Changes to a nanobody against a protein from plasmid pRGI01210

The target was a protein from plasmid pRGI01210 of an uncultured bacterium: MISIESIESRASKLIERVLSNRDPEDHRLVFLQWATSLEILLFDEGGEKGRAAALRVQDRIQHARAKMLEA

The starting nanobody, numbered sequentially rather than by an antibody scheme, was: QVQLVESVGGLVQPGDSLRLSCAASGPIDSLTVMAWFRQVPGKEREFVSHILSDFLTYYADSVEGRFTISRDSAKRTVYLQMNTLAPEDTAAYYCAAGSPLSPFLDSPSDYASWGQGTLVTVSS

The predicted pose of the binder on its target:
């Protein structure tokens, strides 16, 4: 059984790290890839609560990616 | 090839602390996932902890709150601080390294490189 809260928290930390803009671009892209993998896990394995968390994570990933492209 | 060497094991009493270290050499960087597993004879290798990059940690339920994984990126070393040790923590502890393809890396098959293992015994 996966912990939805723990997985969403880990995705949030990755996204926050990306938004801090303290890492090289290639590292920030890997951090977003990791966050995307956690989103997929939430969607596929977390039931209805997990799908809701996945959509929140997806929205934040899209925001972070847009911010990277503006730079 | 990544090479991994665990440096410390030992015999301790219940309630004691012990810190394991694992030195990595070869083609390794801050994006390489580092992990600890443990194995009791007759059982399968059990996930203990991993760290993504230098900041994002994950723990098995049985050790969360007692064990801490950390990484010295300058020295390519990963550590496992084990506090409040109990007899059920007795095992051979293994360091492992894997690629950053999946952040869930809690199965032995997710890891390509392994240390030789170090024995930790907590007396009963």
């Amino acid at each position: 059984m996966i912990s939805i809260e723990s997985i969403e928290s880990r995705a949030s930390k990755l996204i926050e790290r990306v938004l801090s803009n303290r890492d090289p671009e290639d590292h920030r892209l890997v951090f977003l890839q990791w966050a995307t993998s956690l989103e997929i896990l939430l969607f596929d394995e977390g039931g209805e609560k997990g799908r809701a968390a996945a959509l929140r994570v997806q929205d934040r990933i899209q925001h972070a990616r847009a911010k990277m492209l503006e730079a | 090839q990544v090479q991994l060497v665990e440096s410390v094991g030992g015999l301790v009493q219940p309630g004691d602390s012990l810190r394991l270290s694992c030195a990595a050499s070869g083609p390794i960087d801050s994006l390489t996932v580092m992990a600890w597993f443990r194995q009791v004879p007759g059982k399968e290798r059990e996930f203990v902890s991993h760290i993504l990059s230098d900041f994002l940690t994950y723990y098995a339920d049985s050790v969360e709150g007692r064990f801490t994984i950390s990484r010295d990126s300058a020295k390519r070393t990963v550590y496992l601080q084990m506090n409040t040790l109990a007899p059920e923590d007795t095992a051979a502890y293994y360091c492992a390294a894997g690629s950053p393809l999946s952040p869930f890396l809690d199965s032995p098959s997710d890891y390509a490189s392994w240390g030789q293992g170090t024995l930790v015994t907590v007396s009963s």

Every structure and binding outcome here came from computation, and none was measured.

With L31F+L52Q+L101N, the binder's predicted engagement with the target was greatly impaired. In the starting design, binder L31 lay against target H27 and V30, L52 against target W34, and L101 only grazed target S37. The variant could not be placed reliably on the target. Extra bulk at 31 or a polar amide beside the tryptophan may have been responsible, but the changes were not tested separately.

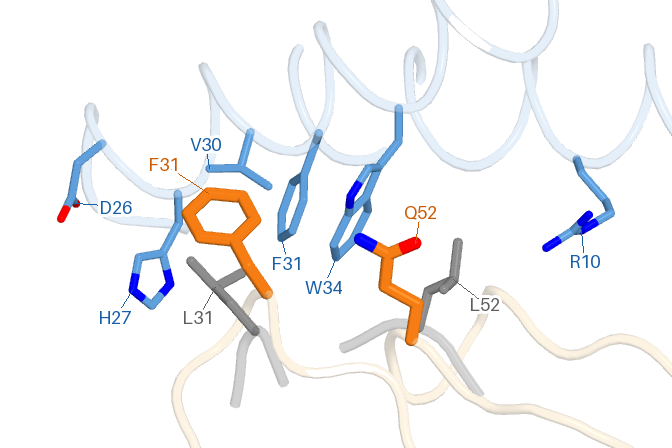
L31F+L52Q laid onto the earlier pose near target H27, V30, F31 and W34, with old side chains gray, new ones orange and target residues blue. These views use one predicted model apiece and draw its polar contacts as dashes; the text counts only contacts that most of the models share.

The sequence containing P103M was predicted to bind more loosely than the starting design. In CDR3, P103 had rested on target W34 and L38, with a backbone hydrogen bond to target R10. Methionine reached target S37 and L38 but gave up the tryptophan contact and the hydrogen bond, and binder Y58 lost contact with R10. Proline's rigid ring probably held the loop in a useful shape.

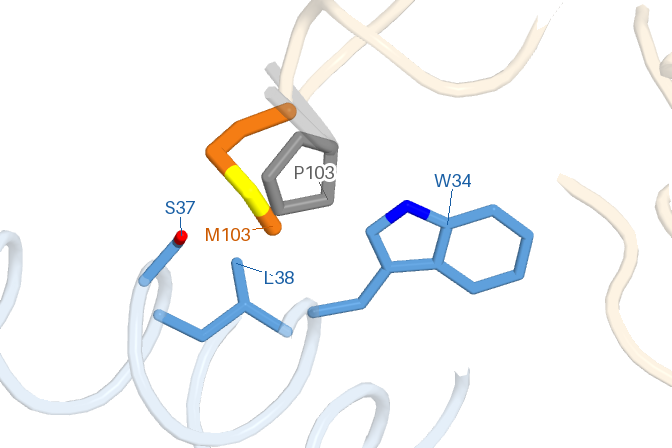
P103M with target W34, S37 and L38.

Where L101T was made, predicted affinity was essentially preserved, and the change was not kept. Leucine had only brushed target S37, and threonine found no lasting partner, which suggested that this CDR3 side chain contributed little.

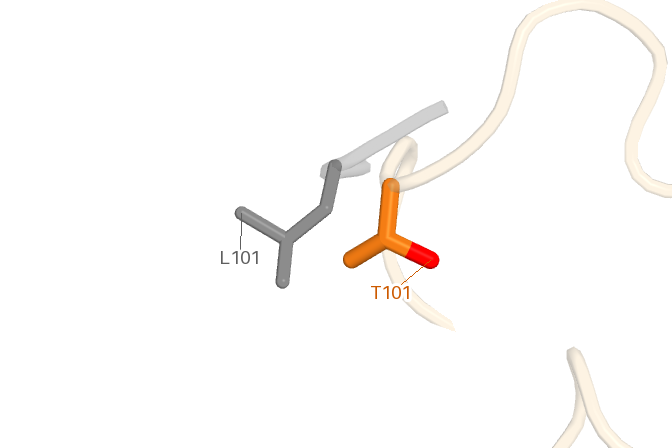
L101T, with no target residue near enough to be drawn.

When the binder took on F104V, its modelled engagement stayed about the same. F104 in CDR3 had leaned on target L41, which the shorter valine hardly reached. The aromatic ring therefore appeared dispensable, but the starting sequence remained the best design so far.

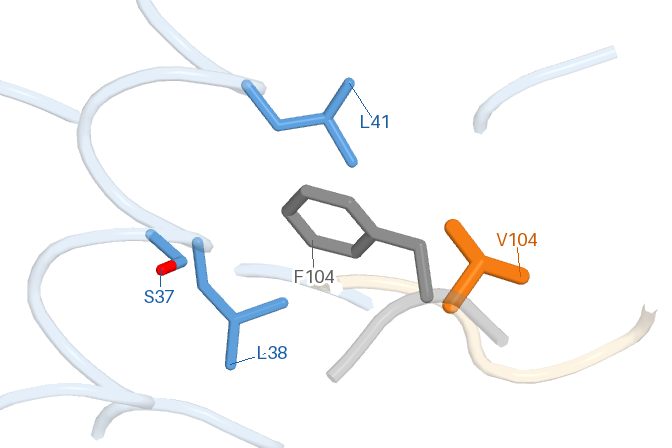
F104V with target S37, L38 and L41.

The variant containing D54Y+Y58F+P100L was predicted to bind far more loosely. Binder D54 had formed a salt bridge with target R17, Y58 had lain against target R10, and P100 had skimmed target W34. No dependable binding arrangement emerged. Losing the charge pair was a plausible cause, though the missing hydroxyl at 58 or a more flexible CDR3 could also have mattered.

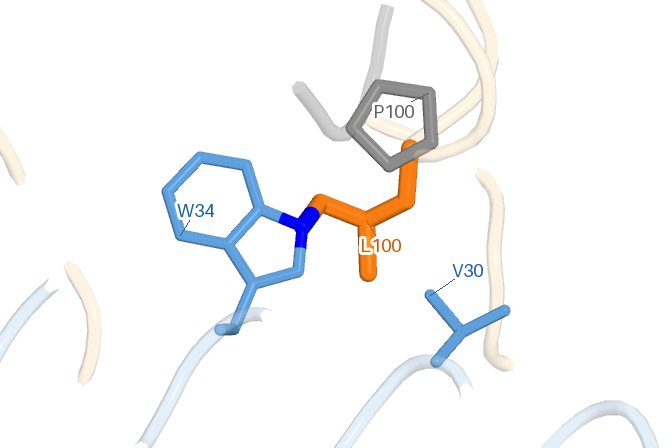
P100L with target V30 and W34.

Where L56Q was made, computed affinity fell steeply. In CDR2, L56 had nestled among target R10, K13 and L14, whereas the glutamine variant had no well-defined position. Arginine and lysine carry their charges on long hydrocarbon stems, so together with L14 they probably formed a greasy patch ill suited to an amide.

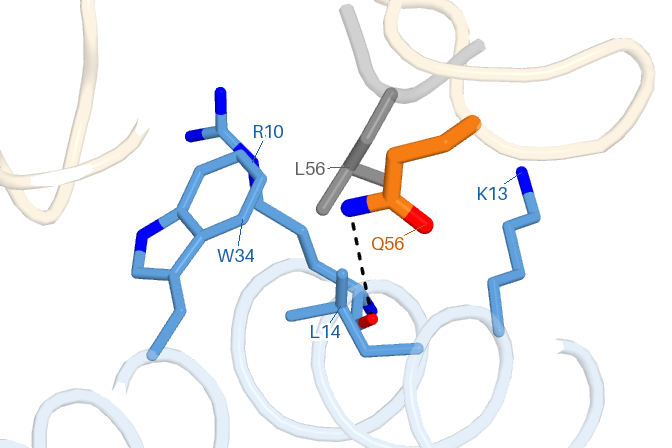
L56Q with target R10, K13, L14 and W34.

With Y58N, the binder's expected engagement was severely impaired. The CDR2 tyrosine had rested against target R10, and without it the modelled complex became uncertain. A short asparagine probably could not replace the broad surface that an aromatic ring offers an arginine.

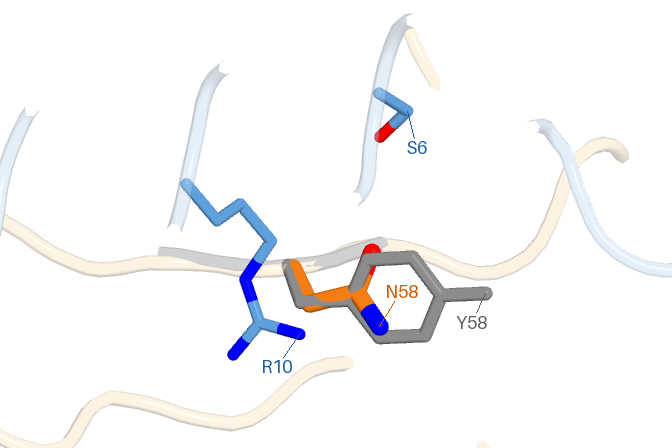
Y58N laid onto the earlier pose, with target S6 and R10.

The sequence containing L31P+S53A+S107Y was predicted to bind more loosely. Binder L31 had contacted target H27 and V30, S53 had touched target F31, and S107 had no stable partner. The new contacts could not be assigned. Proline may have distorted CDR1, but its effect was not separable from the other changes.

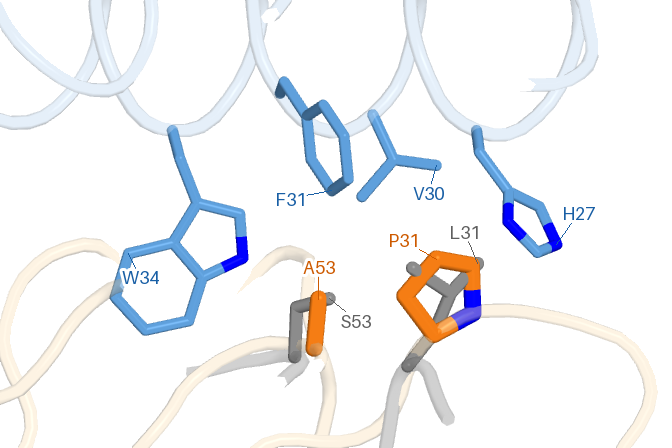
L31P+S53A with target H27, V30, F31 and W34.

Where F104L was made, predicted affinity climbed, and this variant became the best design so far. Leucine kept the contact with target L41 and added target I7, while binder L56 gained target W34. Longer than valine and less bulky than phenylalanine, leucine seemed to fit these aliphatic residues better than either.

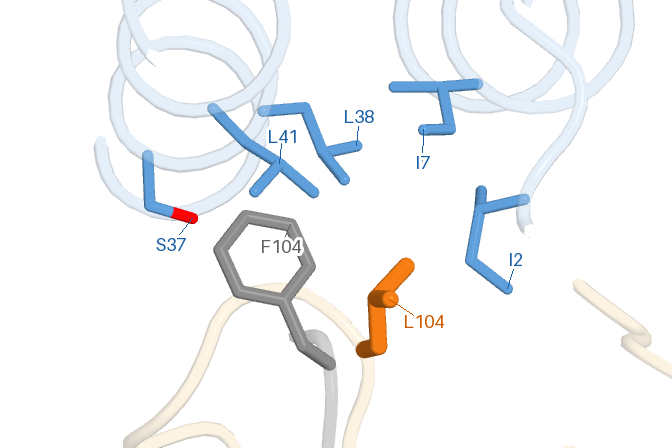
F104L with target I2, I7, S37, L38 and L41.

When that design took on L31I, its modelled engagement was enhanced, and the change was carried forward with F104L. Binder L31 had by then been touching target H27, V30 and F31, and isoleucine kept H27 and F31. The contacts alone did not explain the gain, though branching nearer the backbone may have steadied CDR1.

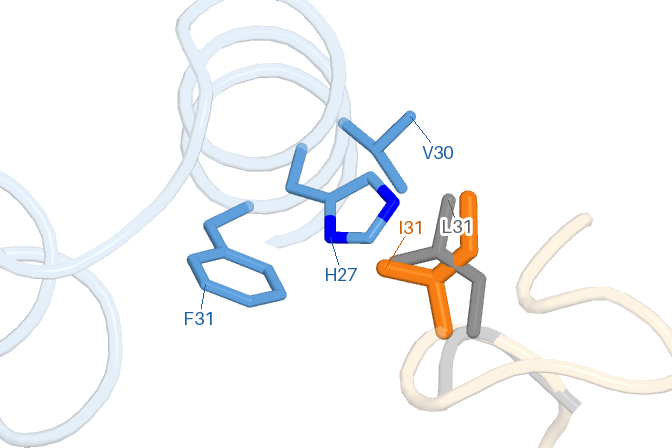
L31I with target H27, V30 and F31.

The sequence containing L56W+L101T+P103F was predicted to bind far more loosely than the best design so far. Binder L56 had sat among target R10, K13, L14 and W34. P103 had lain on target S37, L38 and L41, its backbone hydrogen bond now going to W34. The variant gave no trustworthy complex. Since L101T had been neutral earlier, the two enlarged side chains were the likelier causes.

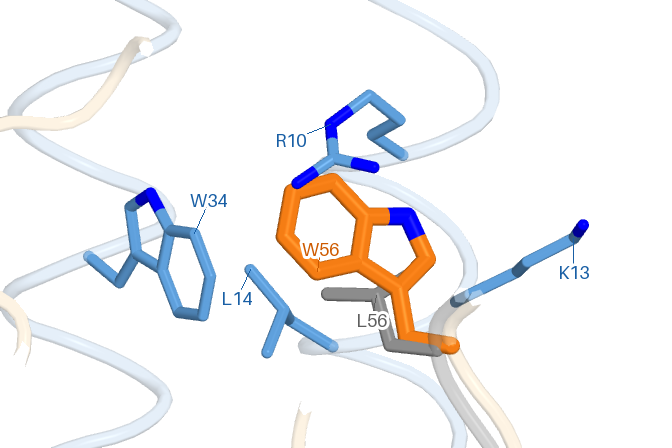
L56W laid onto the earlier pose, with target R10, K13, L14 and W34.

Where P103F was made alone, computed affinity dropped sharply. Proline's fit against the target helix, from W34 to L41, gave way to an unresolved arrangement, perhaps because phenylalanine crowded the helix or freed the loop. This change was enough to account for the previous result, leaving the effect of L56W unknown.

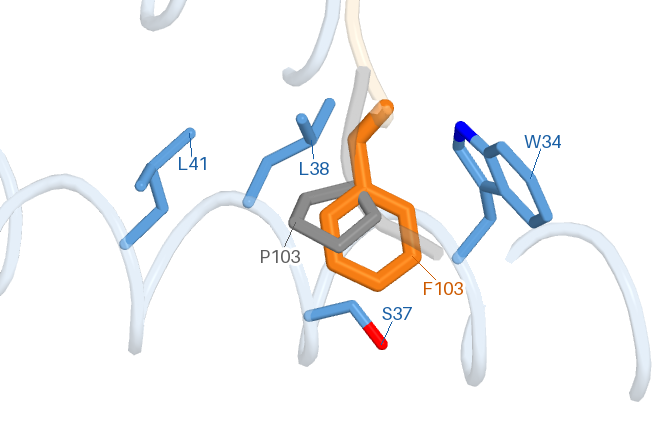
P103F with target W34, S37, L38 and L41.

With D29S+T32D+L56F, predicted engagement was enhanced, and all three changes joined the best design so far. Binder F56 met the same target residues as leucine had: R10, K13, L14 and W34. In CDR1, D29 had only grazed target H27, and neither S29 nor D32 held a contact. Binder I31 lost target F31, and L104 lost target I7. The larger ring may have filled its patch more fully, but no variant separated that effect from the relocated CDR1 charge.

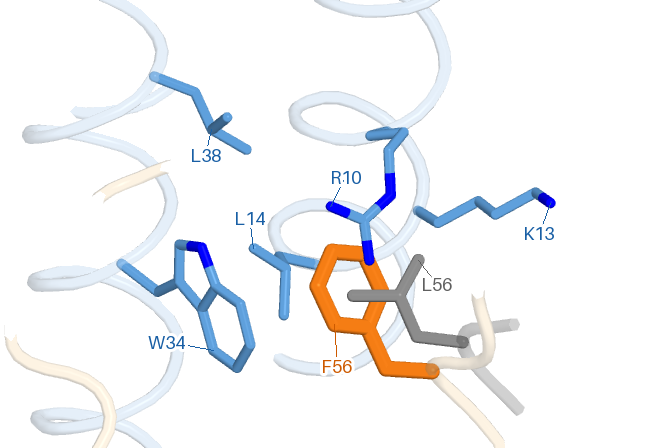
L56F with target R10, K13, L14, W34 and L38.

The variant containing F56A was predicted to bind more loosely. Of the ring's partners, alanine kept only a faint touch on target L14, and the return of binder L104 to target I7 did not compensate. Together with L56Q, this suggested that position 56 needed both size and hydrophobic character.

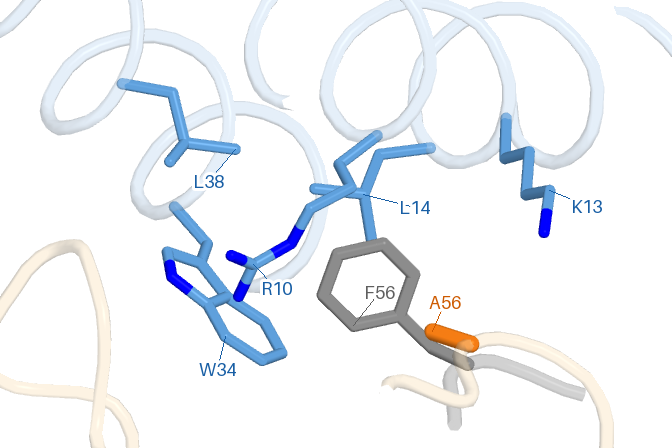
F56A with target R10, K13, L14, W34 and L38.

Where I31V+F55E+P100D was made, modelled affinity fell a long way. Binder I31 had been touching target H27 and V30, F55 had lain among target L14, R17 and F31, and P100 had rested on target W34. The variant's placement was unreliable. Two carboxylates facing largely nonpolar surface were probably costly even with R17 nearby, although no single change could be blamed.

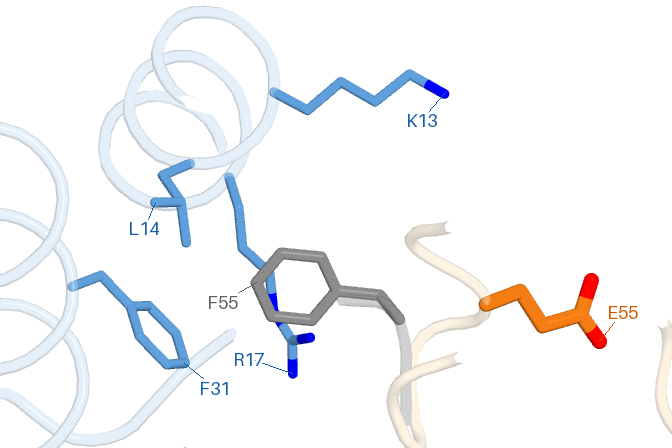
F55E with target K13, L14, R17 and F31.

When the binder took on L52M+T57I+Y58Q, all in CDR2, its expected engagement was badly impaired. L52 had contacted target F31 and W34, T57 had brushed target R10, and Y58 had lain against target I2 and R10. No clear new contacts could be read. The result echoed Y58N and pointed to the lost ring, without clearing the other two changes.

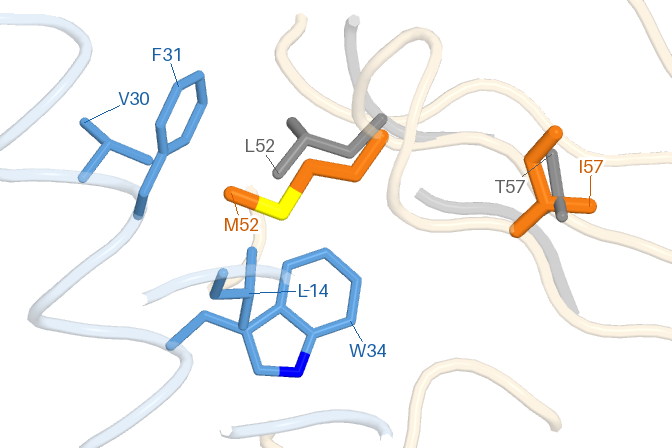
L52M+T57I laid onto the earlier pose, with target L14, V30, F31 and W34.

The sequence containing H50F+S102L+P103F was predicted to bind much more loosely. Binder H50 had hydrogen-bonded to target R10 and touched W34, S102 had skimmed target W34 and S37, and P103 had sat against the same helix. The variant found no convincing position. A phenylalanine side chain could not make histidine's hydrogen bond, but P103F had already been damaging alone and may have sufficed here.

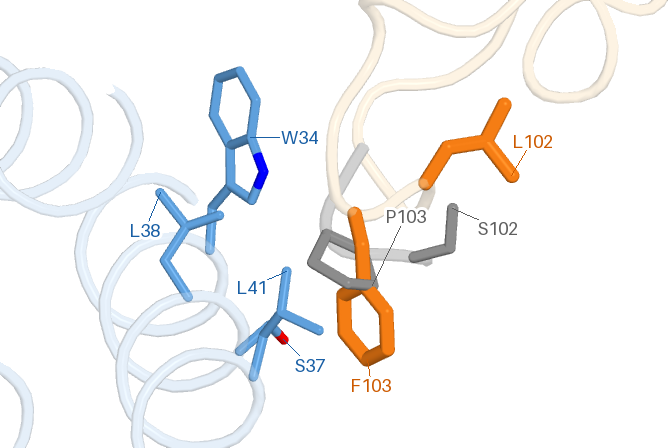
S102L+P103F with target W34, S37, L38 and L41.

Where L104F restored the starting residue, computed affinity fell steeply. Leucine had been touching target I2 and L41, and with phenylalanine the complex was no longer well defined. The starting design had accommodated this ring, so the intervening changes may have shifted the binder and left less room for it.

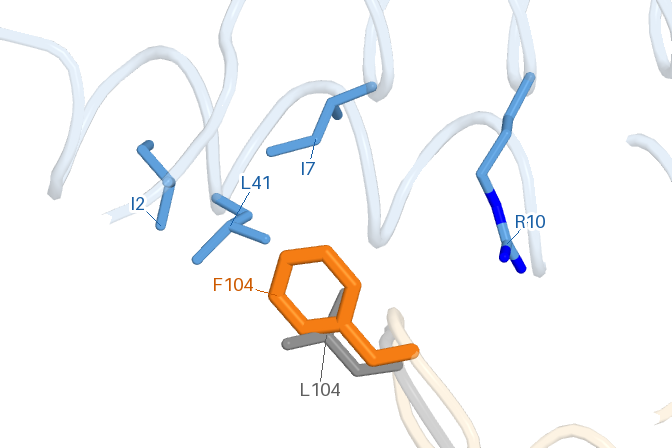
L104F with target I2, I7, R10 and L41.

With P100K, predicted engagement was strongly impaired. Binder P100 had rested on target W34, and the lysine variant could not be positioned with any certainty. A long, charged side chain probably sacrificed both the compact fit against the tryptophan and the stiffness that proline gave CDR3.

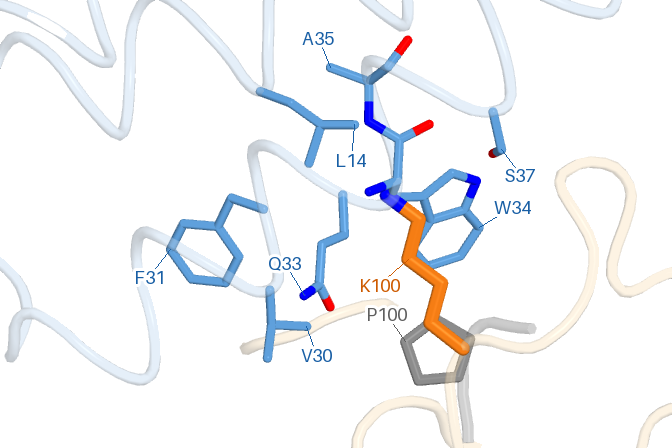
P100K laid onto the earlier pose, with target residues including V30, F31, Q33, W34 and S37.

The best design overall carried D29S+L31I+T32D+L56F+F104L, had a confidently modelled interface, and was predicted to bind far better than the start: QVQLVESVGGLVQPGDSLRLSCAASGPISSIDVMAWFRQVPGKEREFVSHILSDFFTYYADSVEGRFTISRDSAKRTVYLQMNTLAPEDTAAYYCAAGSPLSPLLDSPSDYASWGQGTLVTVSS

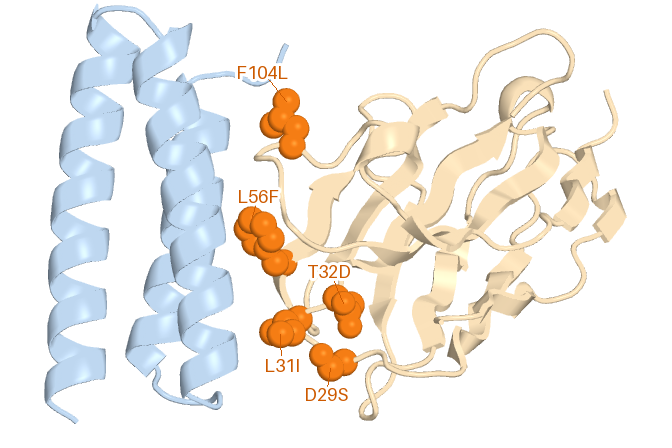
The final complex, with the target pale blue, the binder pale orange and side chains that differ from the start as orange spheres.

For this target, the predictions favored a mostly hydrophobic binder surface gathered around target W34, which binder V33, H50, L52, F56, P100, P103 and L105 all contacted. In CDR2, they favored a sizeable nonpolar residue at 56 against target R10, K13 and L14, with phenylalanine in the best design, and tyrosine at 58 beside R10. Hydrophobic L52 and F55, the salt bridge from D54 to target R17 and the hydrogen bond from H50 to target R10 were also retained, though these positions were only ever changed in combinations.

In CDR3, the predictions favored prolines at 100 and 103 and leucine at 104 against target L41. In CDR1, they favored isoleucine at 31 by target H27 and V30, next to a hydrogen bond from binder S30 to H27. The changes to avoid, by the same predictions, were a small or polar residue at 56, an amide in place of the ring at 58, a bulky or charged replacement for either proline, and phenylalanine at 104 once the other retained changes were present.